Mutating an antibody Fv against a DUF1330 protein

The target was a DUF1330 domain-containing protein from Reichenbachiella sp.

Target sequence: MEKVILVVLATINPLEKEAANHYMTQANEMFKSVGAKPLYKYPLEKQFIGKLNIQMTAAIEFPNQKSFDAVFESEAYQQLIPDREKGFSFLNAYISKPAAK

Starting antibody Fv: VH: DVQLQESGPSLVKPSQTLSLTCSVTGDSVTRGAWSWIRKFPGNRLEYMGYVSSSGRTNYNPSLKSRISITRDTSKNQYYLDLNSVTTEDTATYYCANRGGKYWGQGTLVTVSA VL: DIVLTQSPATLSVTPGNSVSLSCRASQSVYSFLHWYQQKSHESPRLLIKFASTLESGIPSRFSGSGSGTDFTLSINSVETEDFGMYFCQQLTPLSVTFGGGTKLEIK

All structures and binding effects described here were predicted by computation, and none was measured.

Round 1 changed Y to R at position L:30, in CDR-L1. (H: and L: mark the antibody's heavy and light chains, unprefixed residues are the target's, and each chain is numbered sequentially.) The starting design could not be placed reliably on the target, so the tyrosine's contacts were unknown. The binder with arginine was predicted to underperform the start, which remained the baseline. Its placement was also uncertain, leaving the loss unexplained.

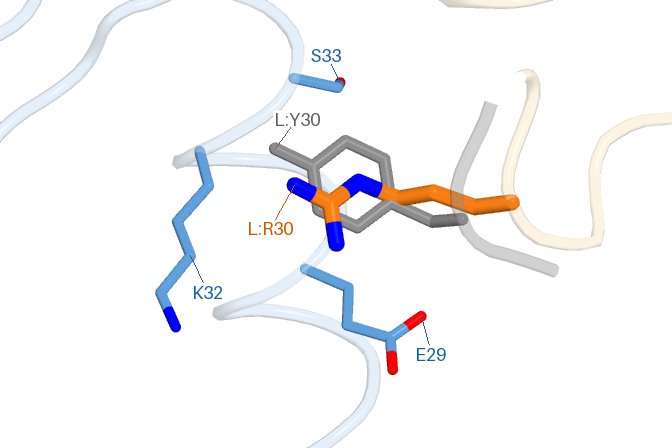
Y to R at position L:30, with the old side chain in gray, the new one in orange and target residues E29, K32 and S33 in blue. Throughout, dashed lines are the polar contacts of just the one model drawn; a bond that most other predictions lack is treated as absent in the text.

Round 2 changed F to M at position L:32, another CDR-L1 residue whose partners were unknown. The mutation was a predicted gain for binding and joined the baseline. The antibody now took up a defined position, with L:M32 against the target's M30. A flexible, nonpolar methionine may have fitted that helix surface more easily than a rigid ring.

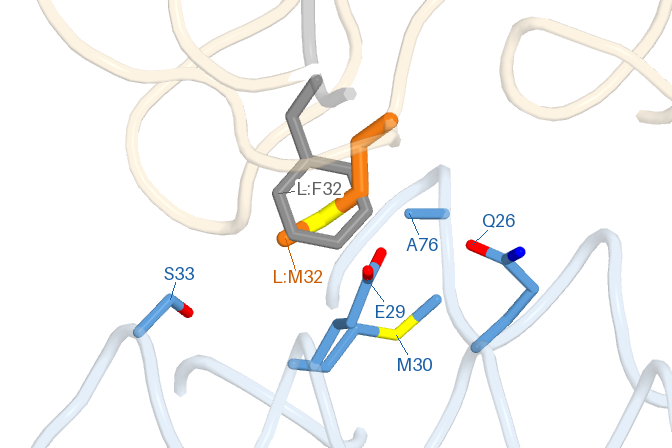
F to M at position L:32, with target residues Q26, E29, M30, S33 and A76.

Round 3 changed F to V at position L:50, in CDR-L2, where the ring rested on A76 and Q79. When valine was modeled, the complex was destabilized, so phenylalanine stayed. The variant had no dependable binding geometry. Valine is hydrophobic too, but it was probably too short to cover the same surface.

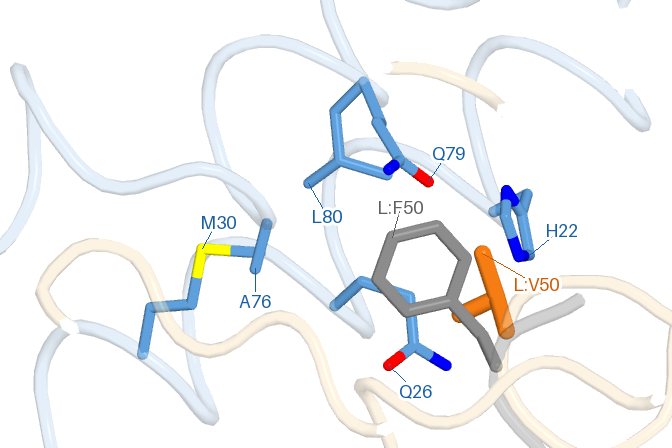
F to V at position L:50, laid onto the earlier design's pose, with target residues H22, Q26, M30, A76, Q79 and L80.

Round 4 changed P to G at position L:93, in CDR-L3. The proline sat against V34, A70 and V71. The computed outcome was a greatly destabilized complex, and the mutation was dropped. No clear docking arrangement remained. Glycine likely both uncovered this nonpolar patch and loosened a loop that proline had restrained.

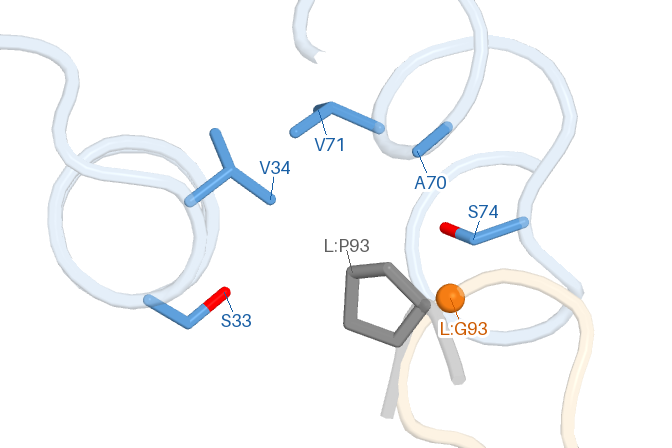
P to G at position L:93, laid onto the earlier design's pose, with target residues S33, V34, A70, V71 and S74.

Round 5 changed S to N at position L:31, a CDR-L1 residue that made a backbone hydrogen bond to E29. The asparagine variant was predicted to bind less well than the baseline and was set aside. It could not be positioned with confidence. A backbone bond does not require serine, so that contact alone did not explain the loss.

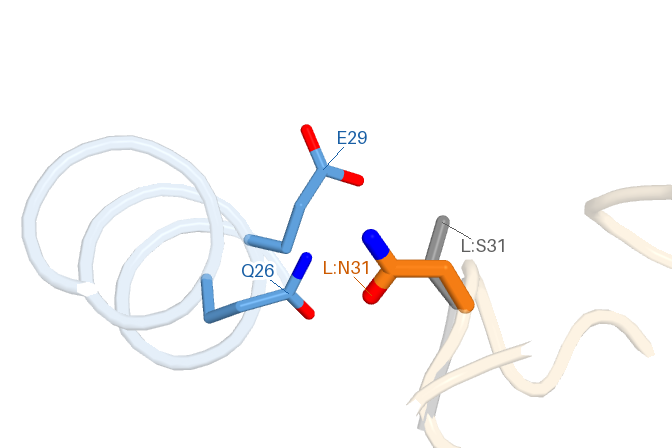
S to N at position L:31, with target residues Q26 and E29.

Round 6 changed S to N at position H:52, in CDR-H2, where serine had no consistent contact with the target. This was a modeled gain for binding and was carried forward. Asparagine made no lasting contact either, but a backbone hydrogen bond appeared from H:G99 to E75. The benefit may have been indirect, through a shift in the heavy-chain loops.

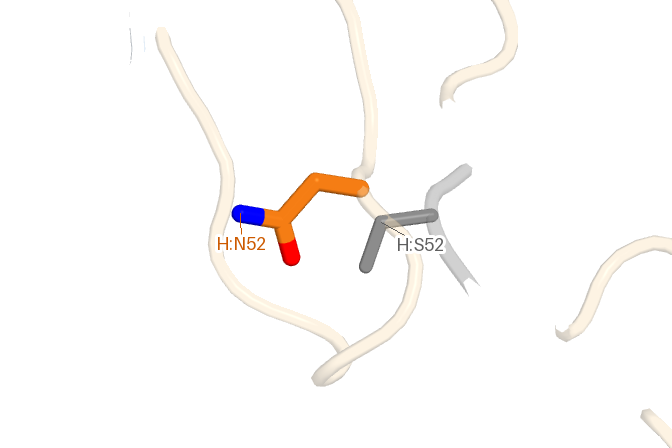
S to N at position H:52, with no target residue close enough to be drawn.

Round 7 changed F to S at position L:50. In the updated baseline, the ring touched H22, Q26, M30, A76, Q79 and L80. Modeling serine there destabilized the complex severely, and phenylalanine was retained. As with valine, the antibody lost its well-defined placement, suggesting that a large side chain was needed to bridge these helical stretches of the target.

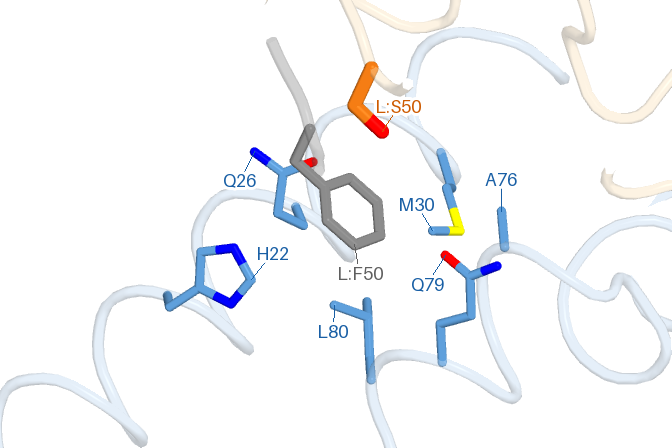
F to S at position L:50, with target residues H22, Q26, M30, A76, Q79 and L80.

Round 8 changed Y to G at position L:30, where tyrosine now lay along E29, K32 and S33. The predicted result was a less stable complex, so the baseline stood. Glycine only grazed E29. Although L:L94 picked up A70, the hydrogen bonds from H:G99 to E75 and L:S31 to E29 disappeared, as did the packing of L:F50 against H22. Removing the ring seemed to alter how the whole antibody sat.

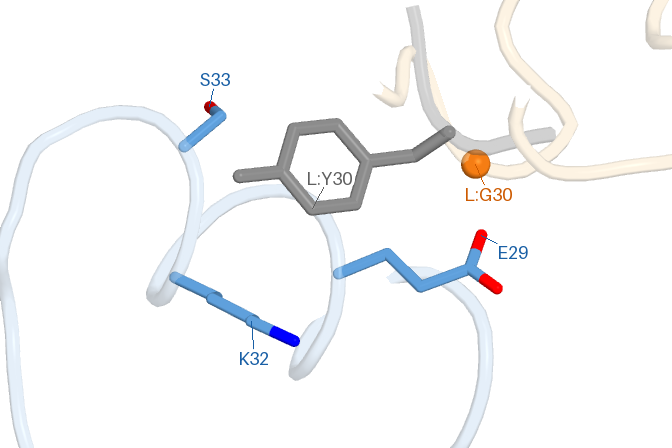
Y to G at position L:30, with target residues E29, K32 and S33.

Round 9 changed N to H at position H:97, a CDR-H3 residue with no persistent target contact. The binder with histidine was predicted to outbind the baseline by a wide margin and replaced it. Histidine did not engage the target steadily either. However, the framework residue H:Y47 now packed against E75 and hydrogen-bonded to it, while H:G99 lost its backbone bond to that glutamate. Histidine may have reshaped the heavy-chain surface so that E75 fitted it better.

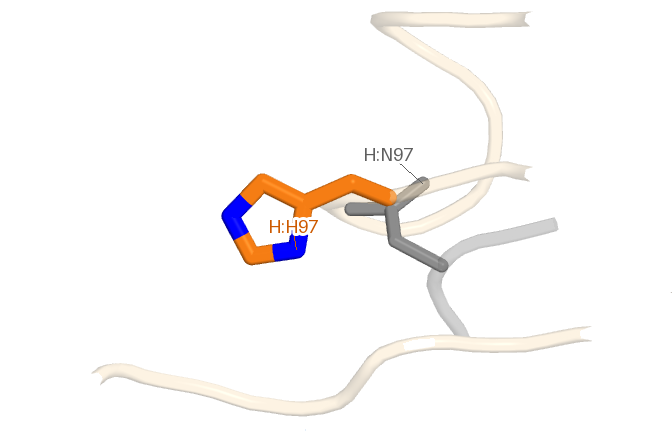
N to H at position H:97, with no target residue near enough to be shown.

Round 10 changed Y to Q at position L:30, whose ring still covered E29, K32 and S33. The mutation was a large predicted loss for binding and was discarded. Glutamine held on to E29 alone. A new salt bridge from H:R56 to D69 and packing between L:P93 and M30 evidently did not compensate. Together with arginine and glycine, this pointed to a need for tyrosine's broad, flat face.

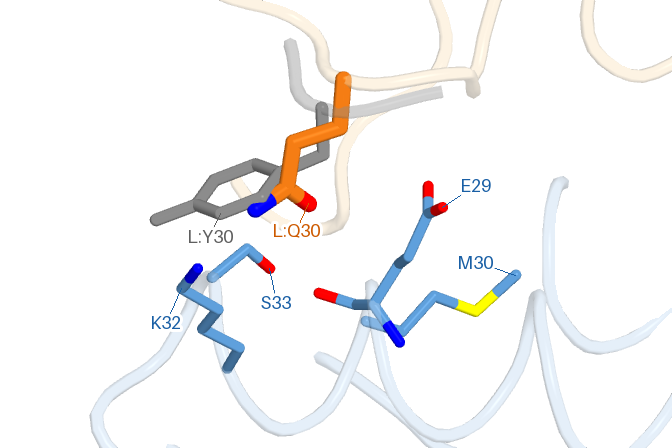
Y to Q at position L:30, with target residues E29, M30, K32 and S33.

Round 11 changed P to H at position L:93, where proline nestled among V34, A70, V71 and S74. When histidine was modeled, the complex was strongly destabilized, so proline stayed. Histidine kept V34 and A70 but lost V71 and S74, and L:Y30 no longer packed against E29. Since glycine had also fared badly, the site probably depended on proline's compact shape and backbone rigidity.

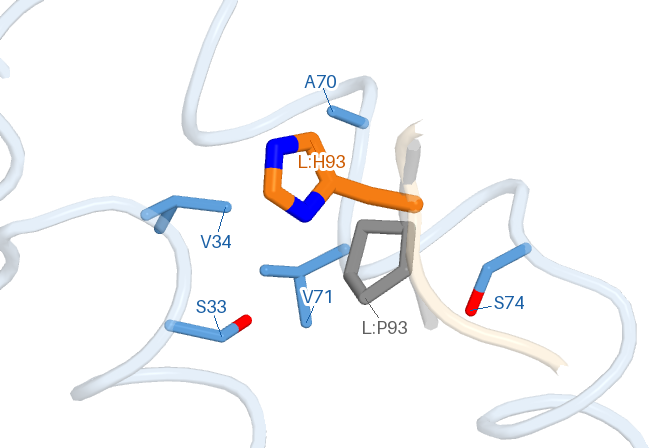
P to H at position L:93, with target residues S33, V34, A70, V71 and S74.

Round 12 changed L to Y at position L:91, in CDR-L3, where leucine leaned on E75 and A76. The computed outcome was a much less stable complex, and the baseline was unchanged. Tyrosine retained only A76, while E75 gained packing from H:A33 and a backbone hydrogen bond from H:G99. The ring may have been too bulky for the space leucine filled.

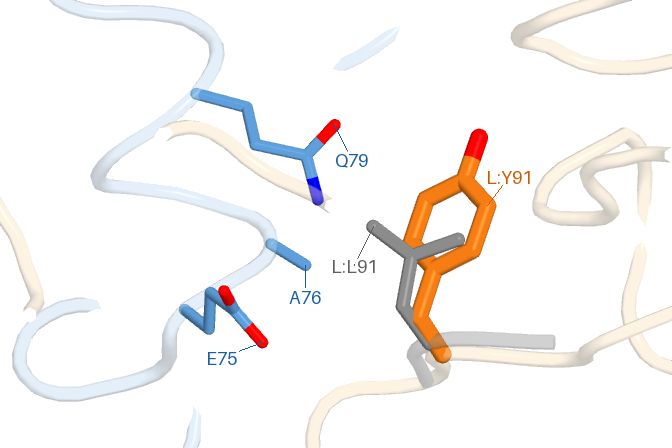
L to Y at position L:91, with target residues E75, A76 and Q79.

Round 13 changed L to S at position L:91, replacing the same leucine against E75 and A76. This binder fell far short of the baseline in predicted binding and was not kept. Serine merely brushed S74, E75, A76 and Q79. With both a larger and a smaller replacement losing, a medium-sized aliphatic side chain looked like the best fit.

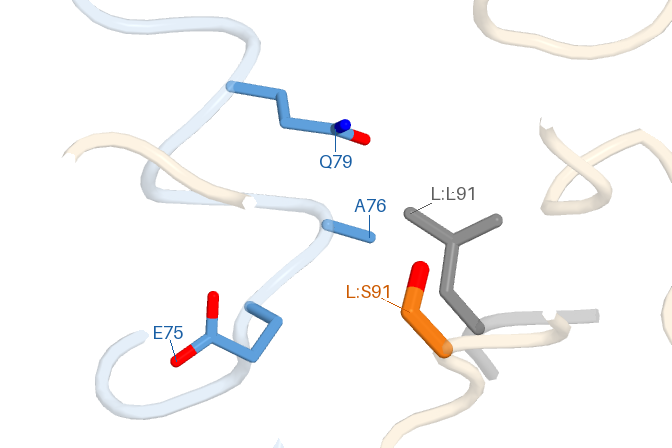
L to S at position L:91, with target residues E75, A76 and Q79.

Round 14 changed G to H at position H:99, in CDR-H3, where glycine made only glancing contact with E75 and Q79. The mutation was a modeled loss for binding, and glycine remained. Histidine packed against both residues and made a backbone hydrogen bond to Q79, so the contacts did not explain the result. One possibility was that the loop needed glycine's backbone freedom.

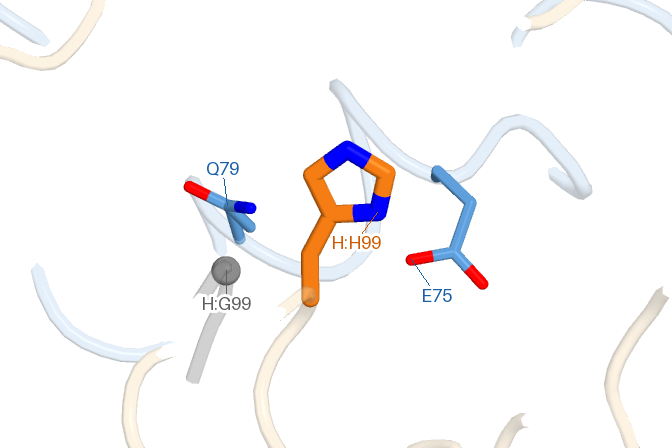
G to H at position H:99, with target residues E75 and Q79.

Round 15 changed T to S at position L:53, in CDR-L2, where threonine just reached the target's H22. When serine was modeled, the stability of the complex was essentially unaffected, and the baseline kept threonine. Serine formed a hydrogen bond to H22, which may have been worth little more than the bonds to water it replaced.

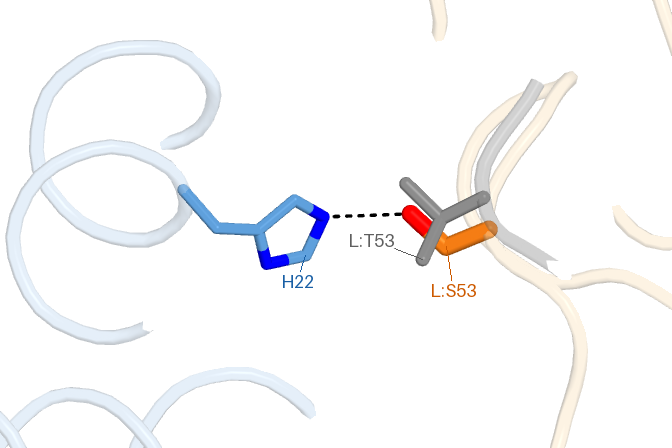
T to S at position L:53, with target residue H22.

The best design was the one from round 9, combining F to M at position L:32, S to N at position H:52 and N to H at position H:97. It was predicted to bind far better than the start, with a confidently modeled interface.

Final sequence: VH: DVQLQESGPSLVKPSQTLSLTCSVTGDSVTRGAWSWIRKFPGNRLEYMGYVNSSGRTNYNPSLKSRISITRDTSKNQYYLDLNSVTTEDTATYYCAHRGGKYWGQGTLVTVSA VL: DIVLTQSPATLSVTPGNSVSLSCRASQSVYSMLHWYQQKSHESPRLLIKFASTLESGIPSRFSGSGSGTDFTLSINSVETEDFGMYFCQQLTPLSVTFGGGTKLEIK

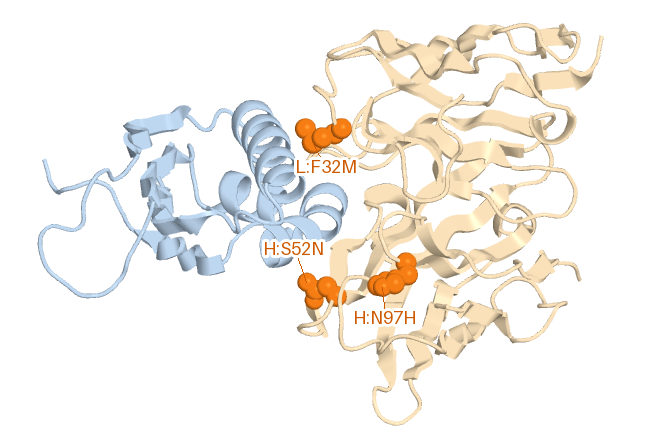
The whole final complex, with the target in pale blue, the binder in pale orange and the side chains that differ from the start as orange spheres.

Against this mostly helical site, the predictions favored close packing by the light chain. That meant a tyrosine at L:30 across E29, K32 and S33, a flexible methionine at L:32 on M30, and a large aromatic at L:50 spanning H22, Q26, M30, A76 and L80. In CDR-L3, they favored a medium aliphatic at L:91 against E75 and A76, and proline at L:93 on the patch around V34, A70 and V71.

Polar contacts completed the modeled interface, though most were not probed by mutation. L:S31 hydrogen-bonded to Q26, L:H34 to Q79 and H:Y47 to E75. H:R56 formed a salt bridge with E73, whose backbone was held by H:Y50 and H:N58, while H:A33 and H:Y50 lay against Q78. Asparagine at H:52 and histidine at H:97 were favored without steady contacts of their own. The predictions argued against replacing the rings at L:30, L:50 and L:93, resizing L:91, or enlarging L:31 and H:99, even where the mutation created new contacts.